Antibody replacements against a PASTA domain-containing protein

The surface this antibody covers is made of a helix and the strand and loop that lead into it, together with a neighbouring patch around a tyrosine near the C-terminus. Much of it is small or aliphatic residues, with some exposed backbone and a few charges. It belongs to a PASTA domain-containing protein from Micromonosporaceae, and the sequence here may be just one domain of that protein.

Target sequence: MTTTKAAAAPAKVVVPNGVGLDYQSAQDLWRAAGLHVAPATDATGAHRLPLVDANWVVVSQDLKAGTKVAADSFITATVKKYSDS

Starting antibody Fv: VH: DVQLQESGPSLVKPSQTLSLTCSVTGDSVKKRYWSWIRKFPGNRLEYMGYVSFNGDTYYNPSLKSRISITRDTSKNQYYLDLNSVTTEDTATYYCANGRLDYWGQGTLVTVSA VL: DIVLTQSPATLSVTPGNSVSLSCRASQSIYKALHWYQQKSHESPRLLIKFASKLESGIPSRFSGSGSGTDFTLSINSVETEDFGMYFCQQPLLMPYTFGGGTKLEIK

A model of the two together, with the target as the first chain:
């Protein structure tokens, strides 16, 4: 009787906490953990594009920090400029 | 380029509060987060905590009952207070930015009777 | 806390030879590992970010490799200015933690 070799389970990664980091640092951290970074959402609703990522701060992320997700999952940050209210 | 410079006393008596100032130039303490790290005799480094752009703080659980990190955005400075020190708190204290790519020169604080 | 274990504690080398320094994490930190150099009476200097990314201004004789739990800093053809302490540091989870250091000294 032959046994079917089980497919390896997809690798899981722990989601880093990017909240409170500048957007450049958060992206670097998420990518280092094996996540893909989706385009950010502007917290003010103004649909601005971050030109200098270090001038934006992450106010929330759509994957909860500390949870395990499949490797290569996408994470989306909500960001604002440090100068926004 | 960001520059950080620690200042404060070099000698503190046991049971007192160790208080240090970090003066920041080239960036604003209203942005990012700003850290304190210390290096003990024997080269062990310990991350102490940070104050963030909005005033939120993180403290290493090993210190949380004794540590306070605050800032003064008008002076572009942030501060370390460490309460109830013992000789085991003797170390070189560094301020650094949140990414730890810019560090102050460090200041040796000795806790001795 | 994530424990970073560096080995060896001391590494003696003749200038011109190559060395490798080890850092092992107590759990997977993926590629989230930085390397620092600290010479006597100086503050730490960032060399390598995220296991393998050379910081601007750092000589190309420095390189980093590894992922997961096992990481290596390599110095090809050590120069006299390279002697000092080397620390690894993980930025993945708070509190940030450092390795105990490797002292690189002249043989």
């Amino acid at each position: 009787m032959t046994t079917t070799k089980a497919a390896a389970a997809p690798a899981k990664v722990v989601v880093p906490n990017g909240v409170g980091l500048d957007y450049q640092s958060a992206q670097d951290l998420w990518r280092a953990a094996g996540l893909h970074v989706a385009p950010a959402t502007d917290a003010t609703g103004a649909h601005r594009l971050p030109l200098v990522d270090a001038n934006w701060v992450v106010v929330s992320q759509d994957l909860k920090a500390g949870t395990k997700v499949a490797a290569d999952s996408f994470i989306t940050a909500t960001v604002k400029k440090y100068s926004d209210s | 380029d960001v520059q950080l410079q620690e200042s404060g006393p070099s000698l503190v008596k046991p049971s007192q509060t160790l208080s240090l100032t970090c003066s920041v130039t080239g960036d604003s303490v209203k942005k990012r987060y700003w850290s304190w790290i210390r290096k003990f005799p024997g080269n062990r480094l310990e991350y102490m905590g940070y104050v963030s752009f909005n005033g939120d703080t993180y403290y290493n659980p090993s210190l949380k009952s004794r540590i306070s990190i605050t800032r003064d955005t008008s002076k572009n400075q942030y501060y370390l207070d460490l309460n109830s020190v013992t000789t085991e708190d003797t170390a070189t204290y560094y301020c650094a930015n949140g990414r730890l790519d810019y560090w102050g020169q460090g200041t040796l604080v000795t806790v001795s009777a | 806390d994530i424990v970073l274990t560096q080995s060896p504690a001391t590494l003696s080398v003749t200038p011109g030879n190559s060395v490798s320094l080890s850092c092992r994490a107590s759990q997977s930190i993926y590629k989230a590992l930085h390397w620092y150099q600290q010479k006597s009476h100086e503050s730490p200097r960032l060399l390598i970010k995220f296991a393998s990314k050379l910081e601007s201004g750092i000589p190309s004789r420095f390189s980093g490799s590894g992922s997961g739990t096992d990481f290596t800093l390599s110095i090809n053809s050590v120069e006299t200015e390279d002697f000092g302490m080397y620390f690894c540091q993980q930025p993945l989870l708070m509190p940030y933690t450092f390795g105990g250091g490797t002292k690189l000294e002249i043989k």

Antibody residues are marked HC or LC for the heavy or light chain, and unmarked residues are the target's. Numbering is sequential along each chain and follows no antibody scheme. Every structure and every statement about binding here comes from computation, with no experimental measurement behind it.

In the starting model, the heavy chain covers G20, L21, S25, V57 and Y82. The light chain lies along the helix from D28 to A33 and reaches across to V13, V14 and P16. Each design is compared with the parent sequence, meaning the best one up to that point.

The first design combines HC K31->R and HC Y33->F in CDR-H1, where the lysine rests on Y82 and the tyrosine on L21. It comes out behind in the prediction, and the parent stays. The arginine still meets Y82 and the phenylalanine covers G20 and L21, so the contacts offer no clear explanation.

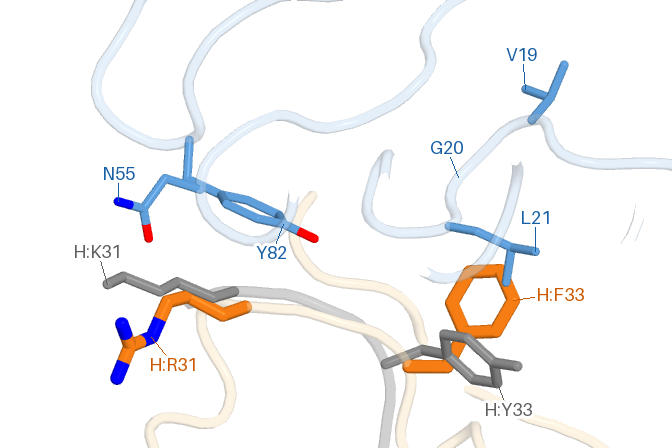
HC K31->R and HC Y33->F near G20, L21 and Y82, with old side chains in gray, new ones in orange and target residues in blue. The close-ups each come from a single predicted structure, whose polar contacts are dashed; the text follows the consensus of the predictions, so the two can differ.

Next, HC Y33->F is made alone, removing only the hydroxyl from the ring that lies on L21. Predicted binding is reduced, and the model cannot place the antibody reliably. The hydroxyl may be useful in this setting, although no hydrogen bond to the target accounts for that.

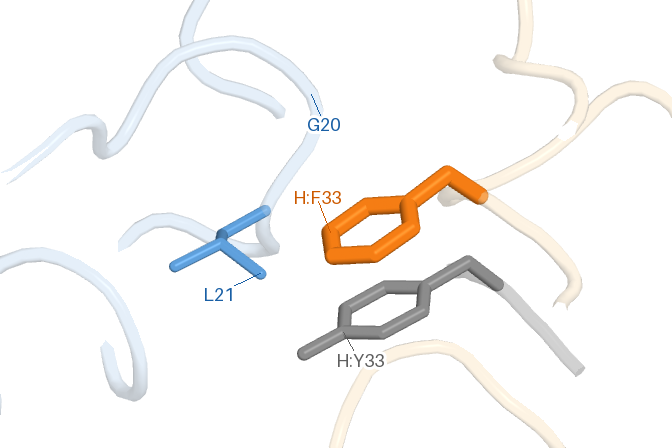
HC Y33->F beside G20 and L21.

HC R99->A cuts back the CDR-H3 arginine that leans on S25. The predicted effect is strongly negative, and no dependable binding geometry emerges. Since this is a lone replacement, the side chain evidently matters to the model, perhaps because alanine is too short to reach the start of the helix.

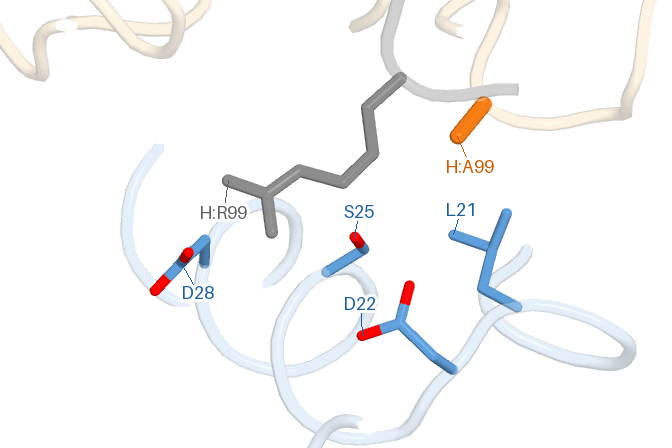
HC R99->A with L21, D22, S25 and D28.

HC R99->K keeps the positive charge by S25, and it comes with LC L92->R, which replaces the CDR-L3 leucine on P16. The pair is predicted to bind worse and is dropped. Its placement is uncertain. Lysine may be a poor substitute for the broad guanidinium group, or a charge may be unwelcome against the proline.

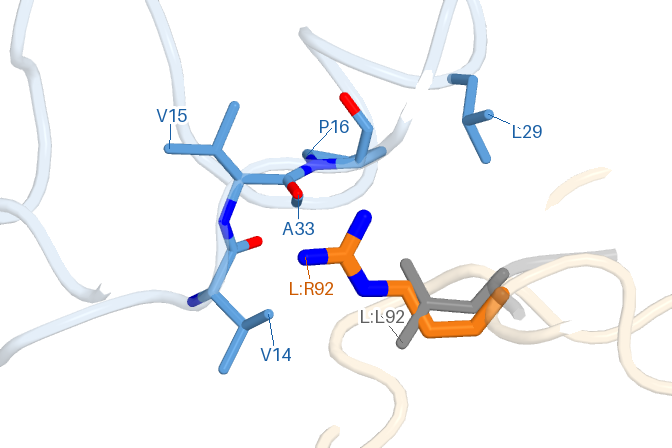
LC L92->R, overlaid on the parent's pose, near V14, P16 and L29.

Another design brings together HC R32->F, HC S52->R and LC P91->L. HC R32 hydrogen-bonds to the backbone of A54 and, through its own backbone, to Y82, while the serine only brushes G20 and the proline grazes L29. Predicted binding is greatly reduced, with no settled arrangement of the complex. Lost polar contact and crowding at two small positions are both plausible causes. The starting sequence remains the parent.

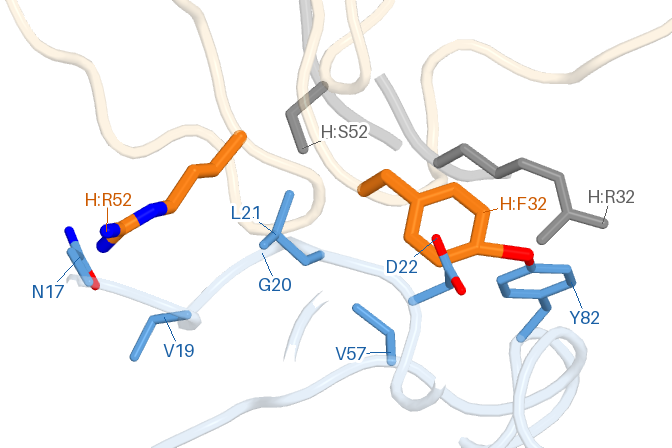
HC R32->F and HC S52->R near G20, D22, V57 and Y82.

HC K31->R, at the lysine on Y82, is now paired with LC I29->L, at a CDR-L1 position with no steady target contact. This design comes out ahead in the prediction and becomes the parent sequence. HC R31 stays on Y82, and LC L29 just reaches A32 and A33. The larger changes are nearby: HC R32 trades its bond to A54 for a salt bridge with D22, HC Y33 adds G20, LC Y30 gains A32 while losing V13, and HC F53 leaves Y82. The benefit may come from the loops settling differently, though neither replacement is isolated.

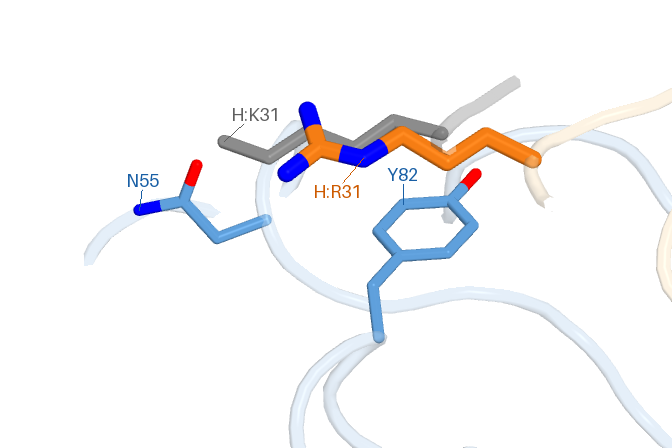
HC K31->R beside N55 and Y82.

LC K31->F and LC F50->M both face the helix. The lysine sits on A32 and shares a backbone hydrogen bond with it, and the CDR-L2 phenylalanine spans D28, L29 and A32. Together the replacements are expected to hurt badly, and they are left behind. The model gives no trustworthy pose. A flexible methionine might cover the helix less well than a flat ring, or the new ring might crowd A32.

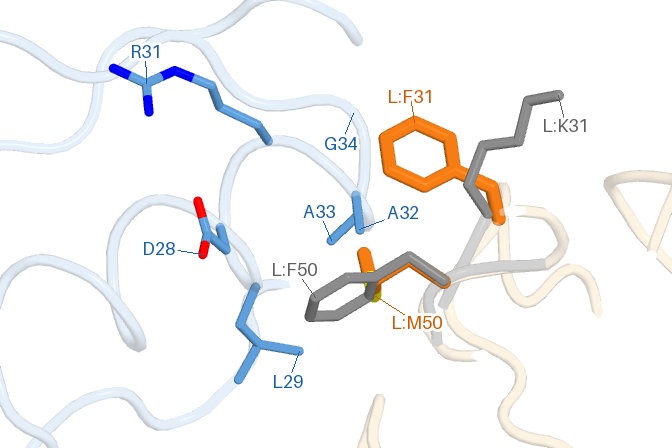
LC K31->F and LC F50->M, overlaid on the parent's pose, near D28, L29 and A32.

HC Y33->F, at the ring now on G20 and L21, is next combined with HC G98->F, at a CDR-H3 glycine that makes no consistent contact. Predicted binding is improved, and both are carried forward. The pose shifts so that HC F98 covers G20 and L21 while HC F33 lies on V19 and G20. HC R99 takes over the D22 salt bridge from HC R32, HC F53 exchanges G20 for K80, and LC Y30 moves from A32 back to V13. Having no side chain, G20 leaves a flat stretch of backbone that probably suits an aromatic face. HC Y33->F was unfavorable alone, so the gain likely depends on the added ring or the changed surroundings.

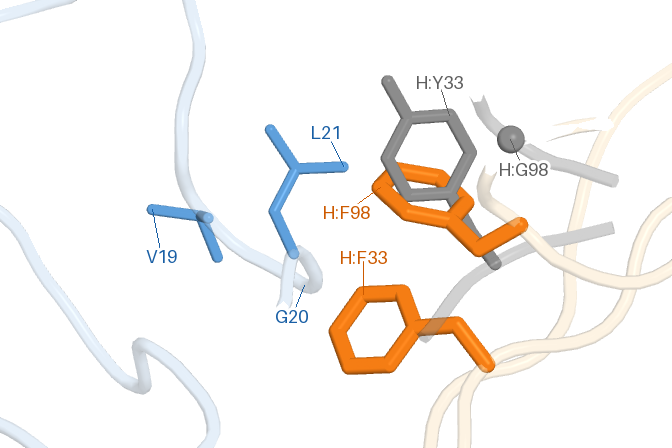
HC Y33->F and HC G98->F with V19, G20 and L21.

HC R99->T replaces the arginine now paired with D22, and LC K31->W replaces a lysine that now only skims A32. The design falls far behind in the prediction. The tryptophan does lie against A32, but the threonine makes just a glancing contact with L21. Losing the salt bridge with no polar contact in its place is a likely cost, though the bulky indole may contribute.

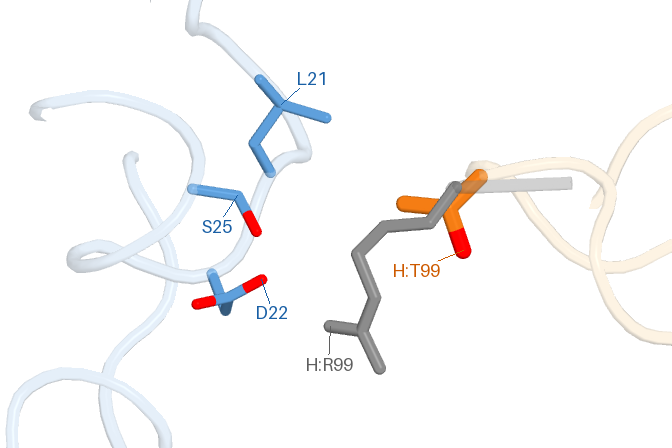
HC R99->T near L21, D22 and S25.

In CDR-L3, LC L92->F is tried with LC Y96->A. The leucine rests on P16 and makes a backbone-to-backbone hydrogen bond with N17, and the tyrosine lightly touches L21. The predicted effect is negative, so the parent is unchanged. LC F92 keeps both interactions and adds V14, which LC L93 loses, while LC A96 has no steady contact. V57 passes from HC F53 to HC F33. The larger ring may simply displace a neighbour, and removing the tyrosine may leave a gap.

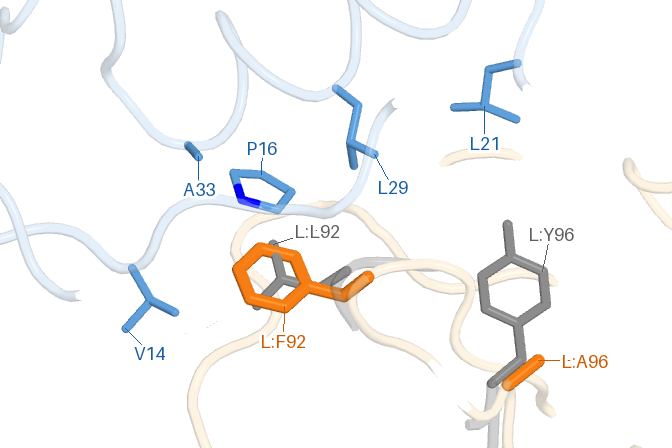
LC L92->F and LC Y96->A near V14, P16 and L21.

HC F33->M, LC Y30->Q and LC L92->R alter both halves of the interface. The phenylalanine covers V19 and G20, the tyrosine contacts V13 and A33 and hydrogen-bonds to the V14 backbone, and the leucine holds P16 and N17. This design is predicted to bind much worse and has no well-defined pose. Exchanging two rings and a leucine for flexible, mostly polar side chains probably gives up too much nonpolar packing.

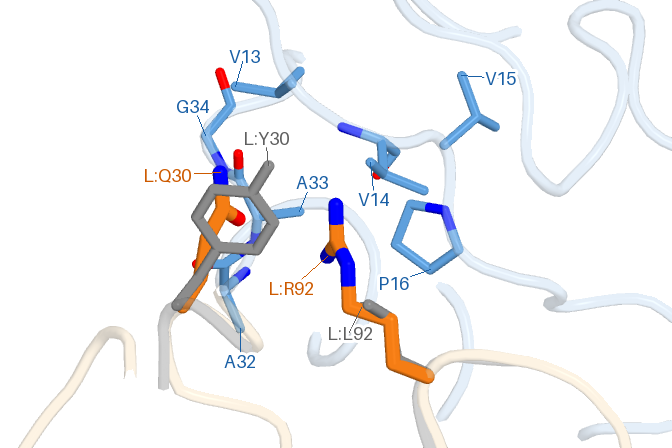
LC Y30->Q and LC L92->R, overlaid on the parent's pose, near V13, V14, P16 and A33.

The next design carries HC F53->L, HC N54->D and HC R99->Q. In CDR-H2 the phenylalanine lies across V57, V59 and K80 and the asparagine has no stable partner, while the CDR-H3 arginine pairs with D22. The predicted effect is positive, and this becomes the parent sequence. HC D54 forms a salt bridge with K80, HC L53 keeps V59 and K80, and HC Q99 touches L21 and hydrogen-bonds to D22. HC F33 also picks up V57, and HC F98 adds V19. The new charge pair is an appealing explanation, with glutamine long enough to preserve a link to D22, but the three contributions cannot be separated.

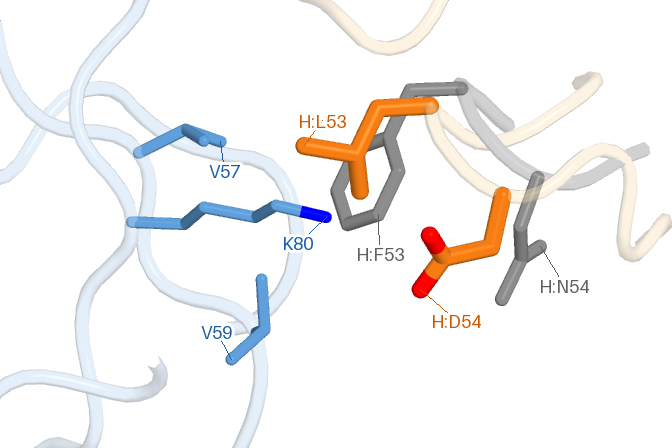
HC F53->L and HC N54->D with V57, V59 and K80.

LC K31->I changes only the lysine at the edge of A32. It is expected to help and is kept. The isoleucine sits against A32, and more of the light chain engages the helix: LC A32 meets the target's L29, LC F50 reaches S25, and LC K53 forms a salt bridge with D28. In exchange, HC R31 loosens from Y82 and HC Q99 loses its contacts with L21 and D22. A compact, branched hydrophobe seems to seat the light chain better on this helix.

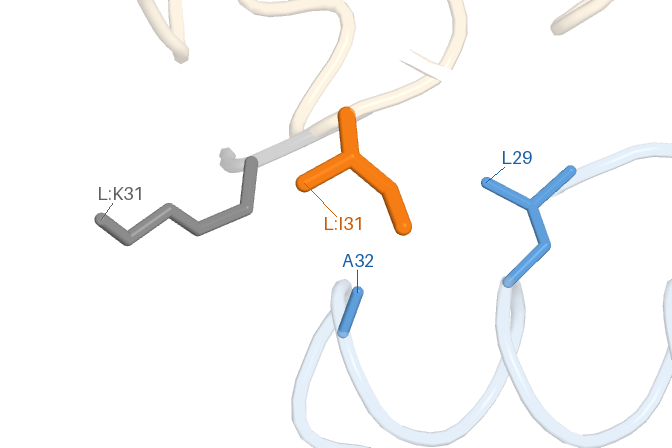
LC K31->I beside the target's L29 and A32.

HC R32->F is then combined with LC L92->M and LC L93->Y. The arginine lies on Y82, LC L92 engages P16 and N17, and LC L93 fits against P16, A65 and G66. Predicted binding drops sharply, and the model settles on no clear complex. The two leucines may fit around P16 in a way their replacements cannot, but the lost arginine could equally be responsible.

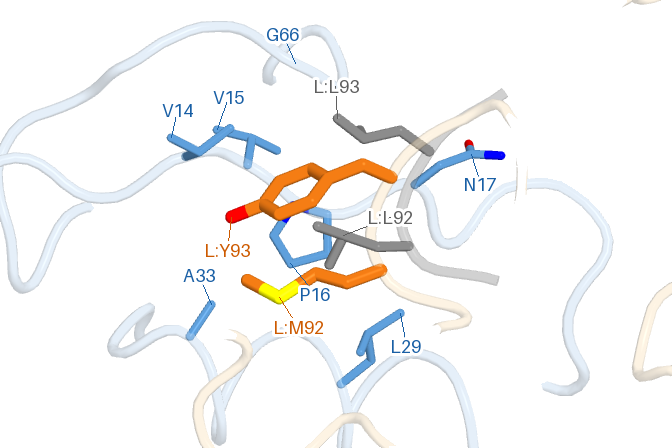
LC L92->M and LC L93->Y near V14, P16, N17 and G66.

HC L53->F restores the ring where leucine now contacts K80, and LC L92->F enlarges the residue at P16 and N17. The pair comes out far behind in the prediction and is discarded. The rings keep those contacts and add V59 and V14 respectively, and HC Q99 gains a hydrogen bond to Y82. However, HC K30 lets go of S85 and HC F33 loses V57. The added bulk may disturb the fit elsewhere, although the contacts do not readily explain so large a loss.

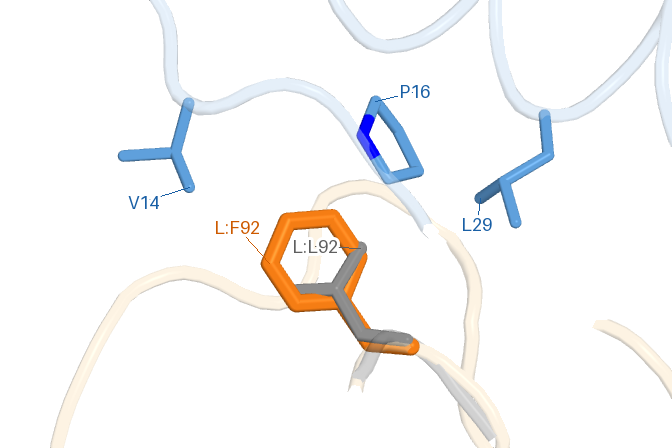
LC L92->F with V14, P16 and L29.

Another design makes HC K30->R, HC R31->W and HC Y50->F. The lysine rests on S85 and hydrogen-bonds to it through its own backbone, the arginine grazes Y82 and S85, and the tyrosine just reaches V19. It is predicted to bind worse, and the parent stands. HC W31 lies on Y82 and S85, but HC R30 hardly reaches S85 and HC F50 has no steady contact. HC R32, HC L53 and HC Q99 gain contacts with Y82, V59 and L21, while the light chain loses those with S25, D28 and L29. Drawing the heavy chain closer may tip the light chain off the helix.

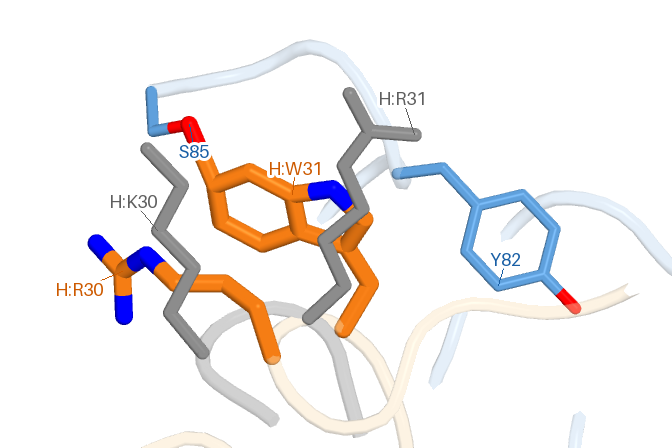
HC K30->R and HC R31->W beside Y82 and S85.

The best design overall is the one that introduces LC K31->I. It also carries LC I29->L and, in the heavy chain, K31->R, Y33->F, F53->L, N54->D, G98->F and R99->Q. It is predicted to bind far better than the starting antibody, and its interface is modelled with confidence.

Its sequence: VH: DVQLQESGPSLVKPSQTLSLTCSVTGDSVKRRFWSWIRKFPGNRLEYMGYVSLDGDTYYNPSLKSRISITRDTSKNQYYLDLNSVTTEDTATYYCANFQLDYWGQGTLVTVSA VL: DIVLTQSPATLSVTPGNSVSLSCRASQSLYIALHWYQQKSHESPRLLIKFASKLESGIPSRFSGSGSGTDFTLSINSVETEDFGMYFCQQPLLMPYTFGGGTKLEIK

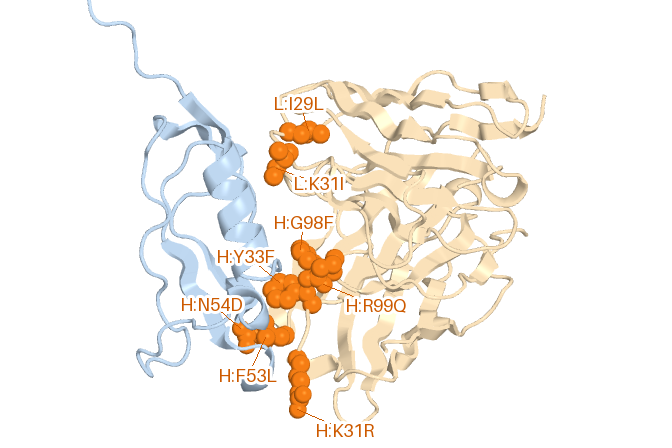
The whole final complex, with the target in pale blue, the antibody in pale orange and side chains that differ from the start as orange spheres.

For this target, the predictions favor a nonpolar centre with complementary charges at the edges. The rings of HC F33 and HC F98, introduced together, cover the loop from V19 to L21. HC L53 and the acidic HC D54 meet K80, and the basic LC K53 pairs with D28. Along the helix, the favored set is the compact LC I31 and LC A32 with the aromatic LC Y30 and LC F50, the tyrosine also bonding to the V14 backbone. Leucines at LC 92 and LC 93 sit around P16, while the long side chains of HC K30 and HC R32 reach S85 and Y82.

The predictions argue against a short side chain at HC 99, where arginine or glutamine is accommodated. Every design that replaces LC L92 or HC R32, or puts an aromatic residue at LC 31, also falls behind, though always with other replacements present. Extra bulk is not favored when it adds a local contact at the expense of others, and the best modelled binding comes with the heavy chain on the loop and the light chain on the helix at the same time.